# Designing a nanobody against a DUF2093 protein

The target is a DUF2093 domain-containing protein from Asticcacaulis.

Target sequence: MNMHSPPPLPDQAVLHYGDGEYTIMRPGKFVLCAVSGKRVPLEALRYWNPRSQEAFAGPEEAMQRWKSLNL

Starting nanobody, numbered sequentially: QVQLQESGGGLVQAGGSLRLSCTTSGLTSSIFMMSWFRQAPGEEREFVGAIDLRDGTADYADSVKGRFTISRDNAKNTFYLQMNSLKTEDTAVYYCAALTFSPGGKATMQVYWGQGTQVTVSS

Computed backbone of the complex, before any changes:
């Protein structure tokens, strides 16, 4: 059962993550890190997983998530 | 582009040992973690172990801890999985996988998989 996502925060962007790039689905200033919940400004966004459609604040969060993902 | 090749699989008796190799090529400086996974017929792929290339720290699944060891060649192109005290439950196709982040602008997380090598442990 998929959980419903909460509505985006004011100025929260909605992105579609591709391989090496992303598409802006809803304009905004930041996304949330899937692990820590921290706001990641789009100009600082460097780490995401296209398969899970998750963004990360840094490489440590991405590595932690990868170890726990059943992919 | 990172490319991975496993080798060293085969048939071994329970209690025996086997060493798998994973040879890497391409942009190997972008690899953050090298890992081993395995998949038995009809089962989900499961994590075996990984080495964080930033500090050399290794982590292992509980089912293999103390029996399996990940190491790296001095030339840094080849990673090994040393498997000791093998059990029939270790029978699976073993895959190496590299977790990379692209250099430069957008550091997209990518995972590269090898083709797999069969390990069969007979009693």
């Amino acid at each position: 059962m998929n959980m419903h996502s909460p509505p985006p925060l004011p100025d929260q962007a909605v992105l579609h993550y591709g391989d090496g790039e992303y598409t802006i689905m809803r304009p905004g200033k930041f996304v949330l890190c899937a692990v820590s919940g921290k706001r990641v400004p789009l100009e600082a966004l460097r780490y995401w997983n296209p398969r899970s459609q998750e963004a990360f604040a840094g490489p440590e969060e991405a590595m932690q998530r990868w170890k726990s993902l059943n992919l | 582009q990172v490319q991975l090749q496993e080798s060293g699989g085969g048939l071994v008796q329970a209690g025996g040992s086997l060493r798998l190799s994973c040879t890497t090529s391409g942009l190997t400086s972008s690899i953050f973690m090298m890992s081993w996974f395995r998949q038995a017929p009809g089962e989900e792929r499961e994590f075996v172990g990984a080495i964080d290339l930033r500090d050399g720290t290794a982590d292992y699944a509980d089912s293999v801890k103390g029996r399996f060891t990940i190491s790296r060649d001095n030339a840094k192109n080849t990673f090994y999985l040393q498997m000791n005290s093998l059990k029939t439950e270790d029978t699976a196709v073993y895959y190496c996988a590299a977790l990379t982040f692209s250099p430069g602008g957008k550091a997209t997380m990518q995972v590269y998989w090898g083709q797999g090598t069969q390990v069969t442990v007979s009693s």

Every structure and outcome here is a computed prediction, and no binding has been measured.

## Mutant 1

Q: The starting binder has no reliable placement on the target. Does a mutant with Leu99Gly and Gly105Ala, both in CDR3, outperform it?

A: No, it is predicted to underperform. It also lacks a reliable placement, so contacts cannot explain why.

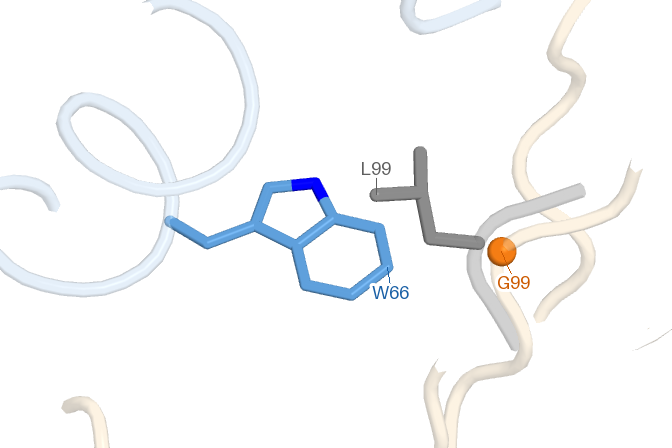
Leu99Gly near target Trp66, parent superposed on mutant, with the old side chain gray, the new orange and target residues blue. Dashes in these pictures mark polar contacts in a single prediction; the discussion ignores those that don't recur across predictions.

## Mutant 2

Q: Do Arg54Thr in CDR2 and Ala97Val and Leu99Phe in CDR3 reduce the binder's affinity?

A: Yes, predicted affinity seems to decrease. The binding position stays uncertain, and so does the cause.

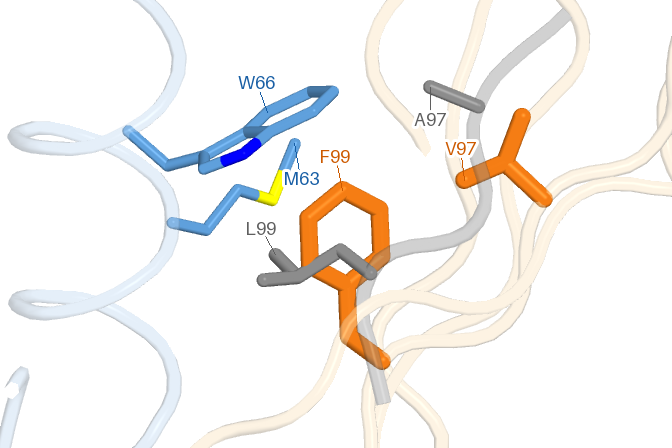
Leu99Phe and Ala97Val with target Met63 and Trp66.

## Mutant 3

Q: What is the binding consequence of Asp59Glu in CDR2 with Leu99Arg?

A: Reduced binding is predicted. Arginine puts a charge in place of a hydrophobic side chain, but there are no dependable contacts to interpret.

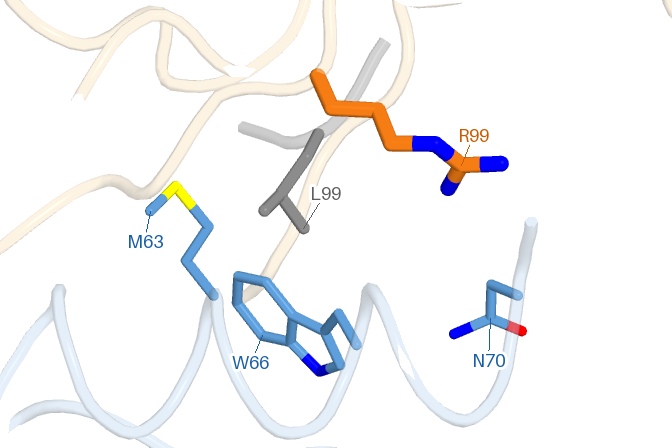
Leu99Arg with target Met63, Trp66 and Asn70.

## Mutant 4

Q: Could Ser35Ala in CDR1, with Gly105Lys and Met109Val in CDR3, cost the binder some grip?

A: Yes, the modelled grip loosens, with no settled interface to explain it. The starting design remains the parent sequence.

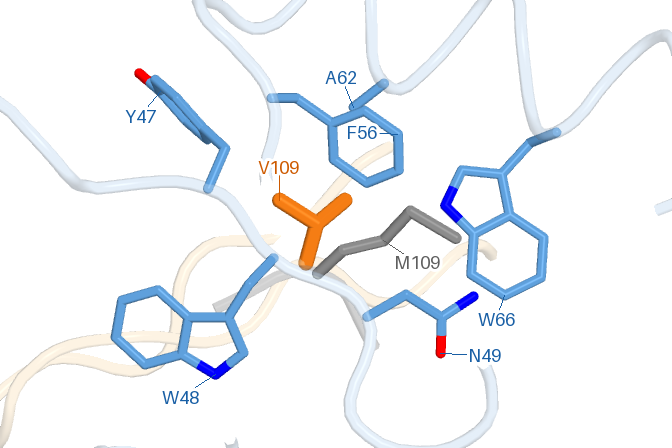
Met109Val with target residues including Trp48, Asn49 and Phe56.

## Mutant 5

Q: Any binding penalty from Met33Trp and Ser35Ala in CDR1, plus Ala107Tyr in CDR3?

A: None; the prediction is a bonus, and this becomes the parent sequence. A defined interface appears. Trp33 rests on the target's helical Pro59, Glu60 and Met63, and Ala35 on its Trp66. Tyr107 forms backbone-to-backbone hydrogen bonds with target Arg46 and Trp48 while lying against Arg46 and Tyr47. Added aromatic surface plausibly anchors both patches, though no substitution is tested alone.

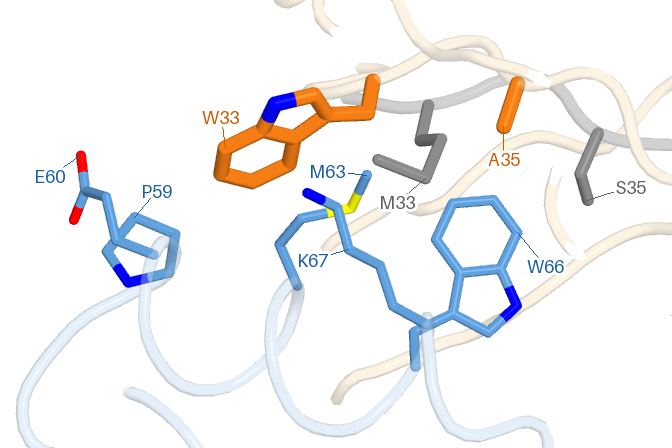
Met33Trp and Ser35Ala with target Pro59, Glu60, Met63 and Trp66.

## Mutant 6

Q: Binder Trp33 and Tyr107 hold those two patches, and Arg54 forms a salt bridge with target Glu60. What affinity change is expected from Trp33Tyr, Arg54Tyr and Tyr107Ile?

A: A large predicted decrease. The placement becomes unreliable, perhaps because a charge pair and two packing surfaces are disturbed together.

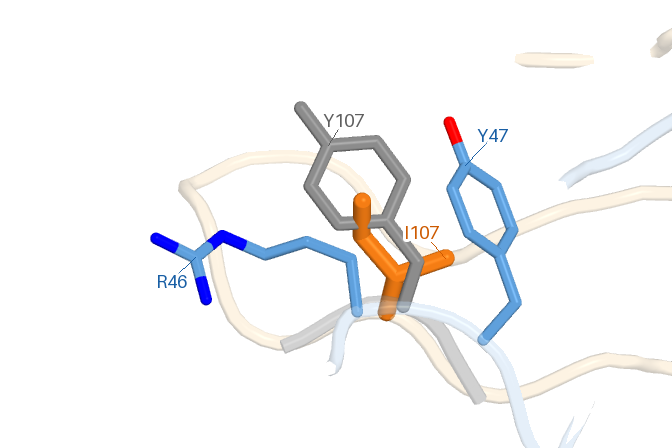
Tyr107Ile with target Arg46 and Tyr47.

## Mutant 7

Q: In CDR3, Ala97 contacts target Trp66 and Lys106 contacts target Trp48. Does the Ala97Gly, Lys106Arg mutant outperform the parent sequence?

A: Yes, it is predicted to, and both substitutions are kept. Gly97 only grazes Trp66, while Arg106 reaches target Gly20. Binder Met109 and Trp113 gain contacts with target Ala62 and Leu69, respectively. Removing a methyl group may let the surfaces settle together, but arginine could equally be responsible.

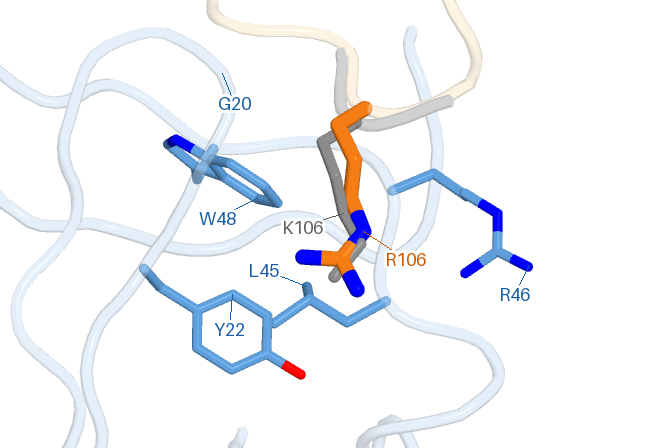
Lys106Arg with target Gly20, Tyr22 and Trp48.

## Mutant 8

Q: In CDR3, Ala98 brushes target Trp66, Val111 packs against it, and Ser102 grazes target Asp19. Do Ala98Asp, Ser102Ile and Val111Leu reduce affinity?

A: Yes, predicted affinity seems to fall sharply, and no clear binding position survives. A partly buried charge or extra bulk near Trp66 might be to blame.

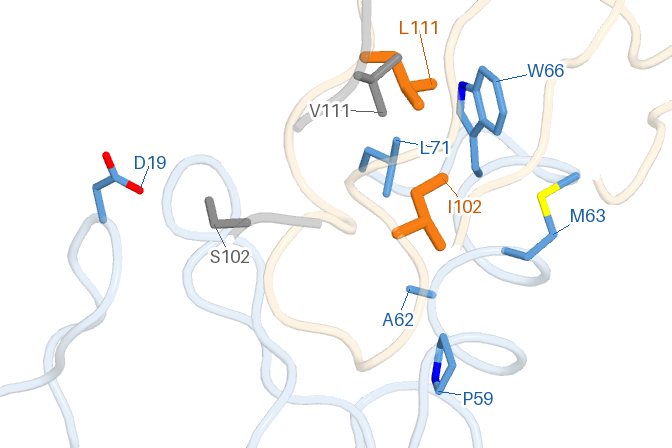
Val111Leu and Ser102Ile, superposed on the parent complex, with target Asp19, Trp66 and Leu71.

## Mutant 9

Q: CDR3's Thr108 touches target Asp19 and Pro50 and hydrogen-bonds to the backbone of target Gly20. How does Thr108Arg affect binding?

A: Modelled binding is reduced. Arginine keeps both packing contacts but loses the hydrogen bond, and forms no salt bridge with Asp19. A short hydroxyl side chain probably fits this loop better.

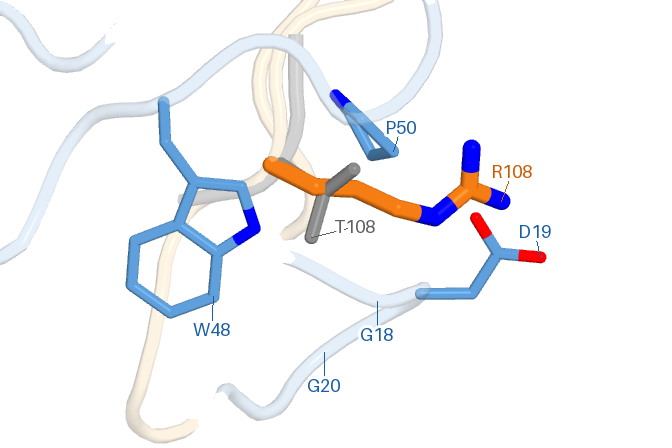
Thr108Arg with target Asp19, Gly20 and Pro50.

## Mutant 10

Q: CDR1's Phe32 rests on target Pro59. Could Phe32Trp cost some grip?

A: No, the predicted grip tightens, and Trp32 joins the parent sequence. It contacts both Pro59 and Tyr47 of the target, although binder Trp33 loses touch with target Glu60. The larger ring likely helps by spanning helix and strand.

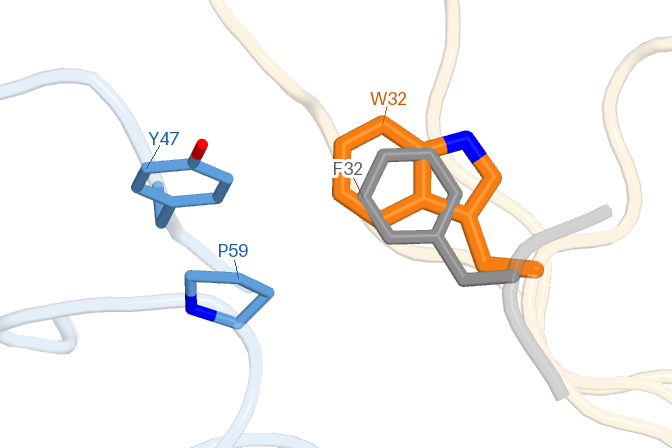
Phe32Trp with target Tyr47 and Pro59.

## Mutant 11

Q: Binder Trp32 covers target Tyr47 and Pro59, Trp33 covers Pro59 and Met63, and Tyr107 lies along Arg46 to Trp48. Any penalty from the reversions Trp32Phe, Trp33Met and Tyr107Ala?

A: Yes, a predicted penalty. Phe32 loses Tyr47, and Met33 moves to target Met63, Trp66 and Lys67. Ala107 keeps both backbone hydrogen bonds but stops packing against Arg46. The large rings therefore seem to contribute mainly through the surface they cover.

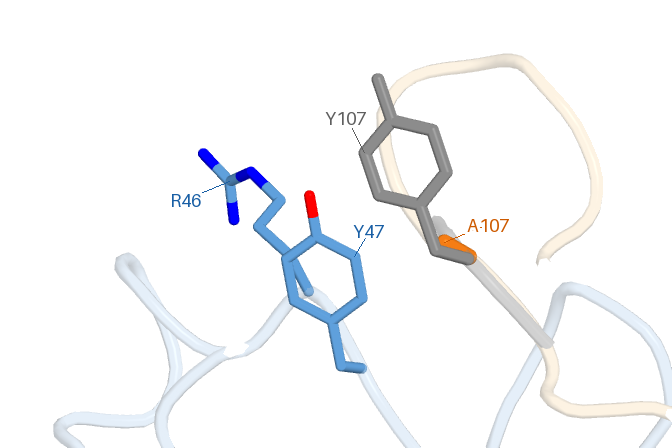
Tyr107Ala with target Arg46 and Tyr47.

## Mutant 12

Q: Binder Arg54 pairs with target Glu60, and Leu99 nestles against target Met63 and Trp66. What affinity change is expected from Arg54Leu with Leu99Val?

A: A steep predicted decrease, with no trustworthy placement. Leucine cannot make the salt bridge, and valine may be too short to reach the helix; either could matter.

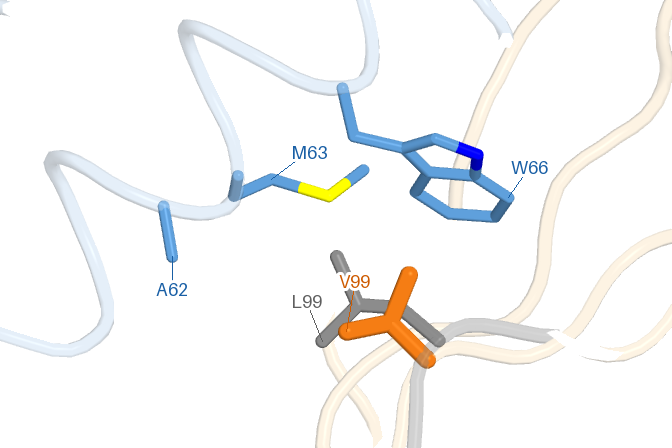
Leu99Val with target Ala62, Met63 and Trp66.

## Mutant 13

Q: Binder Thr108 sits by target Asp19, Gly20 and Pro50. Does Thr108Asp outperform the parent sequence?

A: No, it underperforms in the prediction. Aspartate keeps the hydrogen bond to Gly20 and adds contact with target Trp48, but brings its negative charge close to Asp19. Repulsion probably outweighs the added packing.

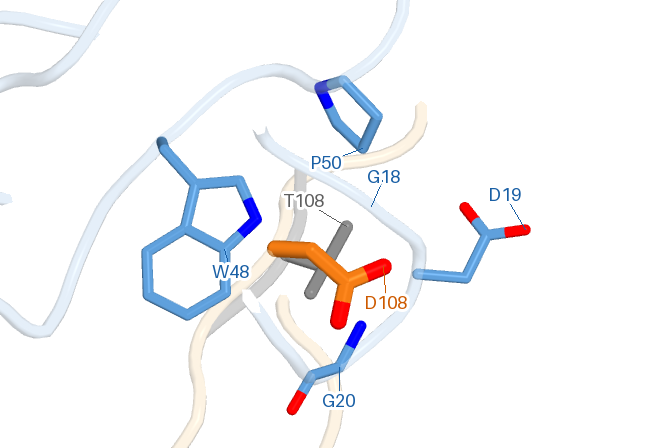
Thr108Asp with target Asp19, Gly20, Trp48 and Pro50.

## Mutant 14

Q: Binder Leu99 contacts target Met63 and Trp66, while Arg106 contacts target Gly20 and Trp48. Do Leu99Trp and Arg106Ala reduce affinity?

A: Yes, computed affinity seems to drop greatly, and the interface becomes uncertain. Tryptophan may crowd the helix while alanine gives up arginine's reach.

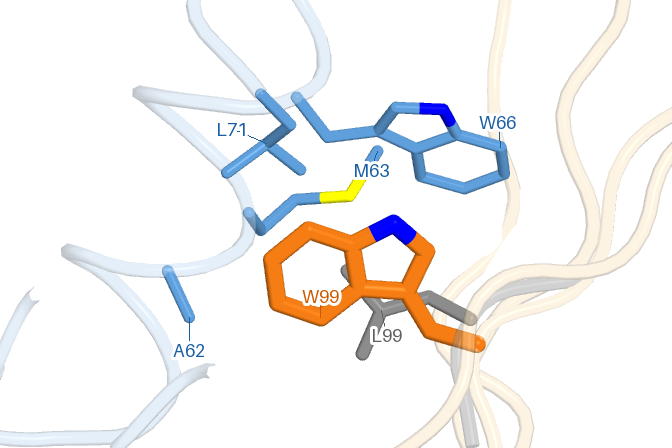
Leu99Trp, superposed on the parent complex, with target Met63 and Trp66.

## Mutant 15

Q: Binder Gly97 and Leu99 face target Trp66, and Tyr107 pairs with the backbone of target Arg46 and Trp48. What follows from Gly97Ala, Leu99Pro and Tyr107Leu?

A: Greatly reduced binding is predicted, and the binder shifts. Ala97 makes no consistent contact, Pro99 touches only target Met63, and Leu107 merely skims target Arg51, its backbone bonds gone. Proline's rigid backbone may distort CDR3.

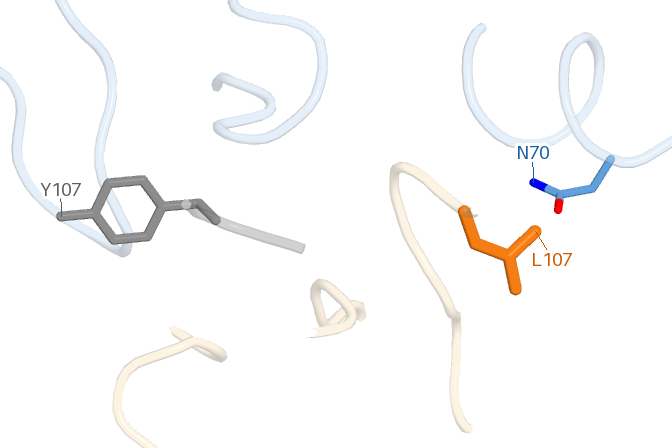
Tyr107Leu near target Asn70, parent superposed on mutant.

## Mutant 16

Q: CDR3's Phe101 packs against target Tyr47, Pro59 and Ala62, while Gly105 and Tyr107 both hydrogen-bond to target Arg46. Could Phe101Ile, Gly105Ala and Tyr107His cost some grip?

A: Yes, the modelled grip loosens severely, leaving no dependable placement. Smaller side chains at 101 and 107 may leave Tyr47 poorly covered.

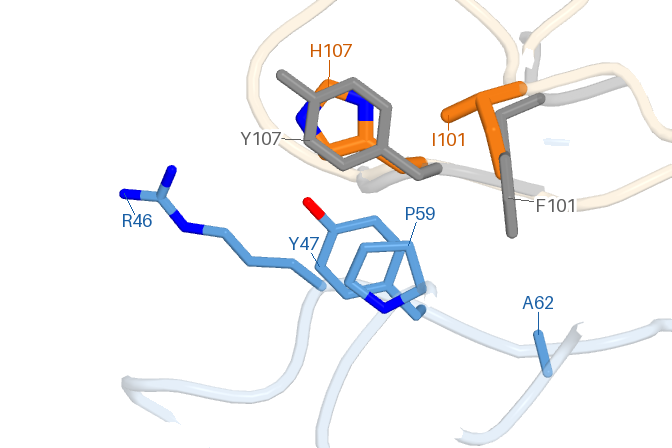
Tyr107His and Phe101Ile with target Arg46, Tyr47, Pro59 and Ala62.

## Mutant 17

Q: Binder Trp32 and Tyr107 both touch target Tyr47, and Gly97 grazes target Trp66. Any penalty from Trp32Phe, Gly97Ala and Tyr107Leu?

A: Yes, a heavy predicted penalty. Ala97 packs against Trp66 again, but Phe32 loses Tyr47. Leu107 loses the backbone bond to target Trp48 and the packing against target Arg46. A weaker hold on this strand is a plausible cause.

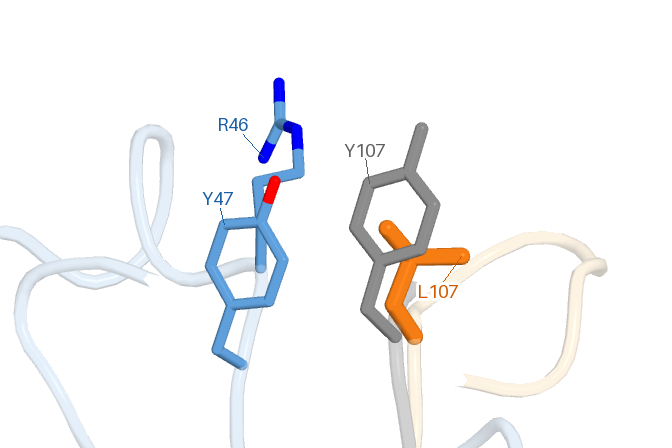
Tyr107Leu with target Arg46 and Tyr47.

## Mutant 18

Q: CDR1's Met34 makes no consistent target contact, Gly105 has a backbone hydrogen bond to target Arg46, and Thr108 bonds to target Gly20. What affinity change is expected from Met34Val, Gly105Asp and Thr108Ser?

A: A predicted increase, and all three are kept. Val34 makes no consistent contact either, and Asp105 only brushes Arg46. Ser108 retains its hydrogen bond and adds target Trp48 without bringing a charge near Asp19. Binder Arg106 gains target Tyr22, while framework Arg45 trades target Leu69 for Asn70. Serine's small size may help, but the credit cannot be divided.

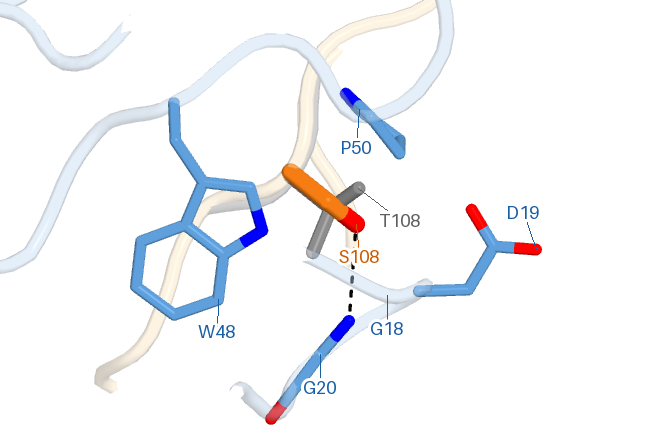
Thr108Ser with target Asp19, Gly20, Trp48 and Pro50.

## What the predictions favor

Mutant 18 is the best design overall, with a confidently modelled interface and far better predicted binding than the start. It carries Phe32Trp, Met33Trp, Met34Val, Ser35Ala, Ala97Gly, Gly105Asp, Lys106Arg, Ala107Tyr and Thr108Ser.

Final sequence: QVQLQESGGGLVQAGGSLRLSCTTSGLTSSIWWVAWFRQAPGEEREFVGAIDLRDGTADYADSVKGRFTISRDNAKNTFYLQMNSLKTEDTAVYYCGALTFSPGDRYSMQVYWGQGTQVTVSS

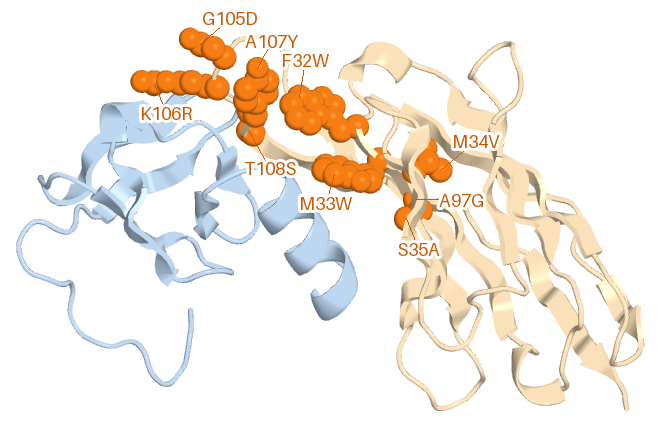
The final complex, target pale blue and binder pale orange, with side chains changed from the start as orange spheres.

The predictions favor hydrophobic cover for the target's helix. Binder Trp32 and Phe101 bridge its Pro59 to Tyr47, and Trp33 covers Pro59 and Met63. Binder Ala35, Phe37, Leu99, Val111 and Trp113 surround target Trp66. Salt bridges flank this patch, from binder Arg54 to target Glu60 and from binder Asp59 to target Lys67.

Along the target's Arg46 to Trp48, they favor backbone pairing through binder Tyr107 and Met109, with tyrosine's ring adding packing. Beside this, long Arg106 reaches target Gly20 and Tyr22, and position 108 suits a small, neutral hydroxyl side chain.

The clearest thing to avoid is a charged side chain at binder position 108. Replacing Leu99, Arg54 or Tyr107 also fares poorly in every prediction, although those substitutions always come with others.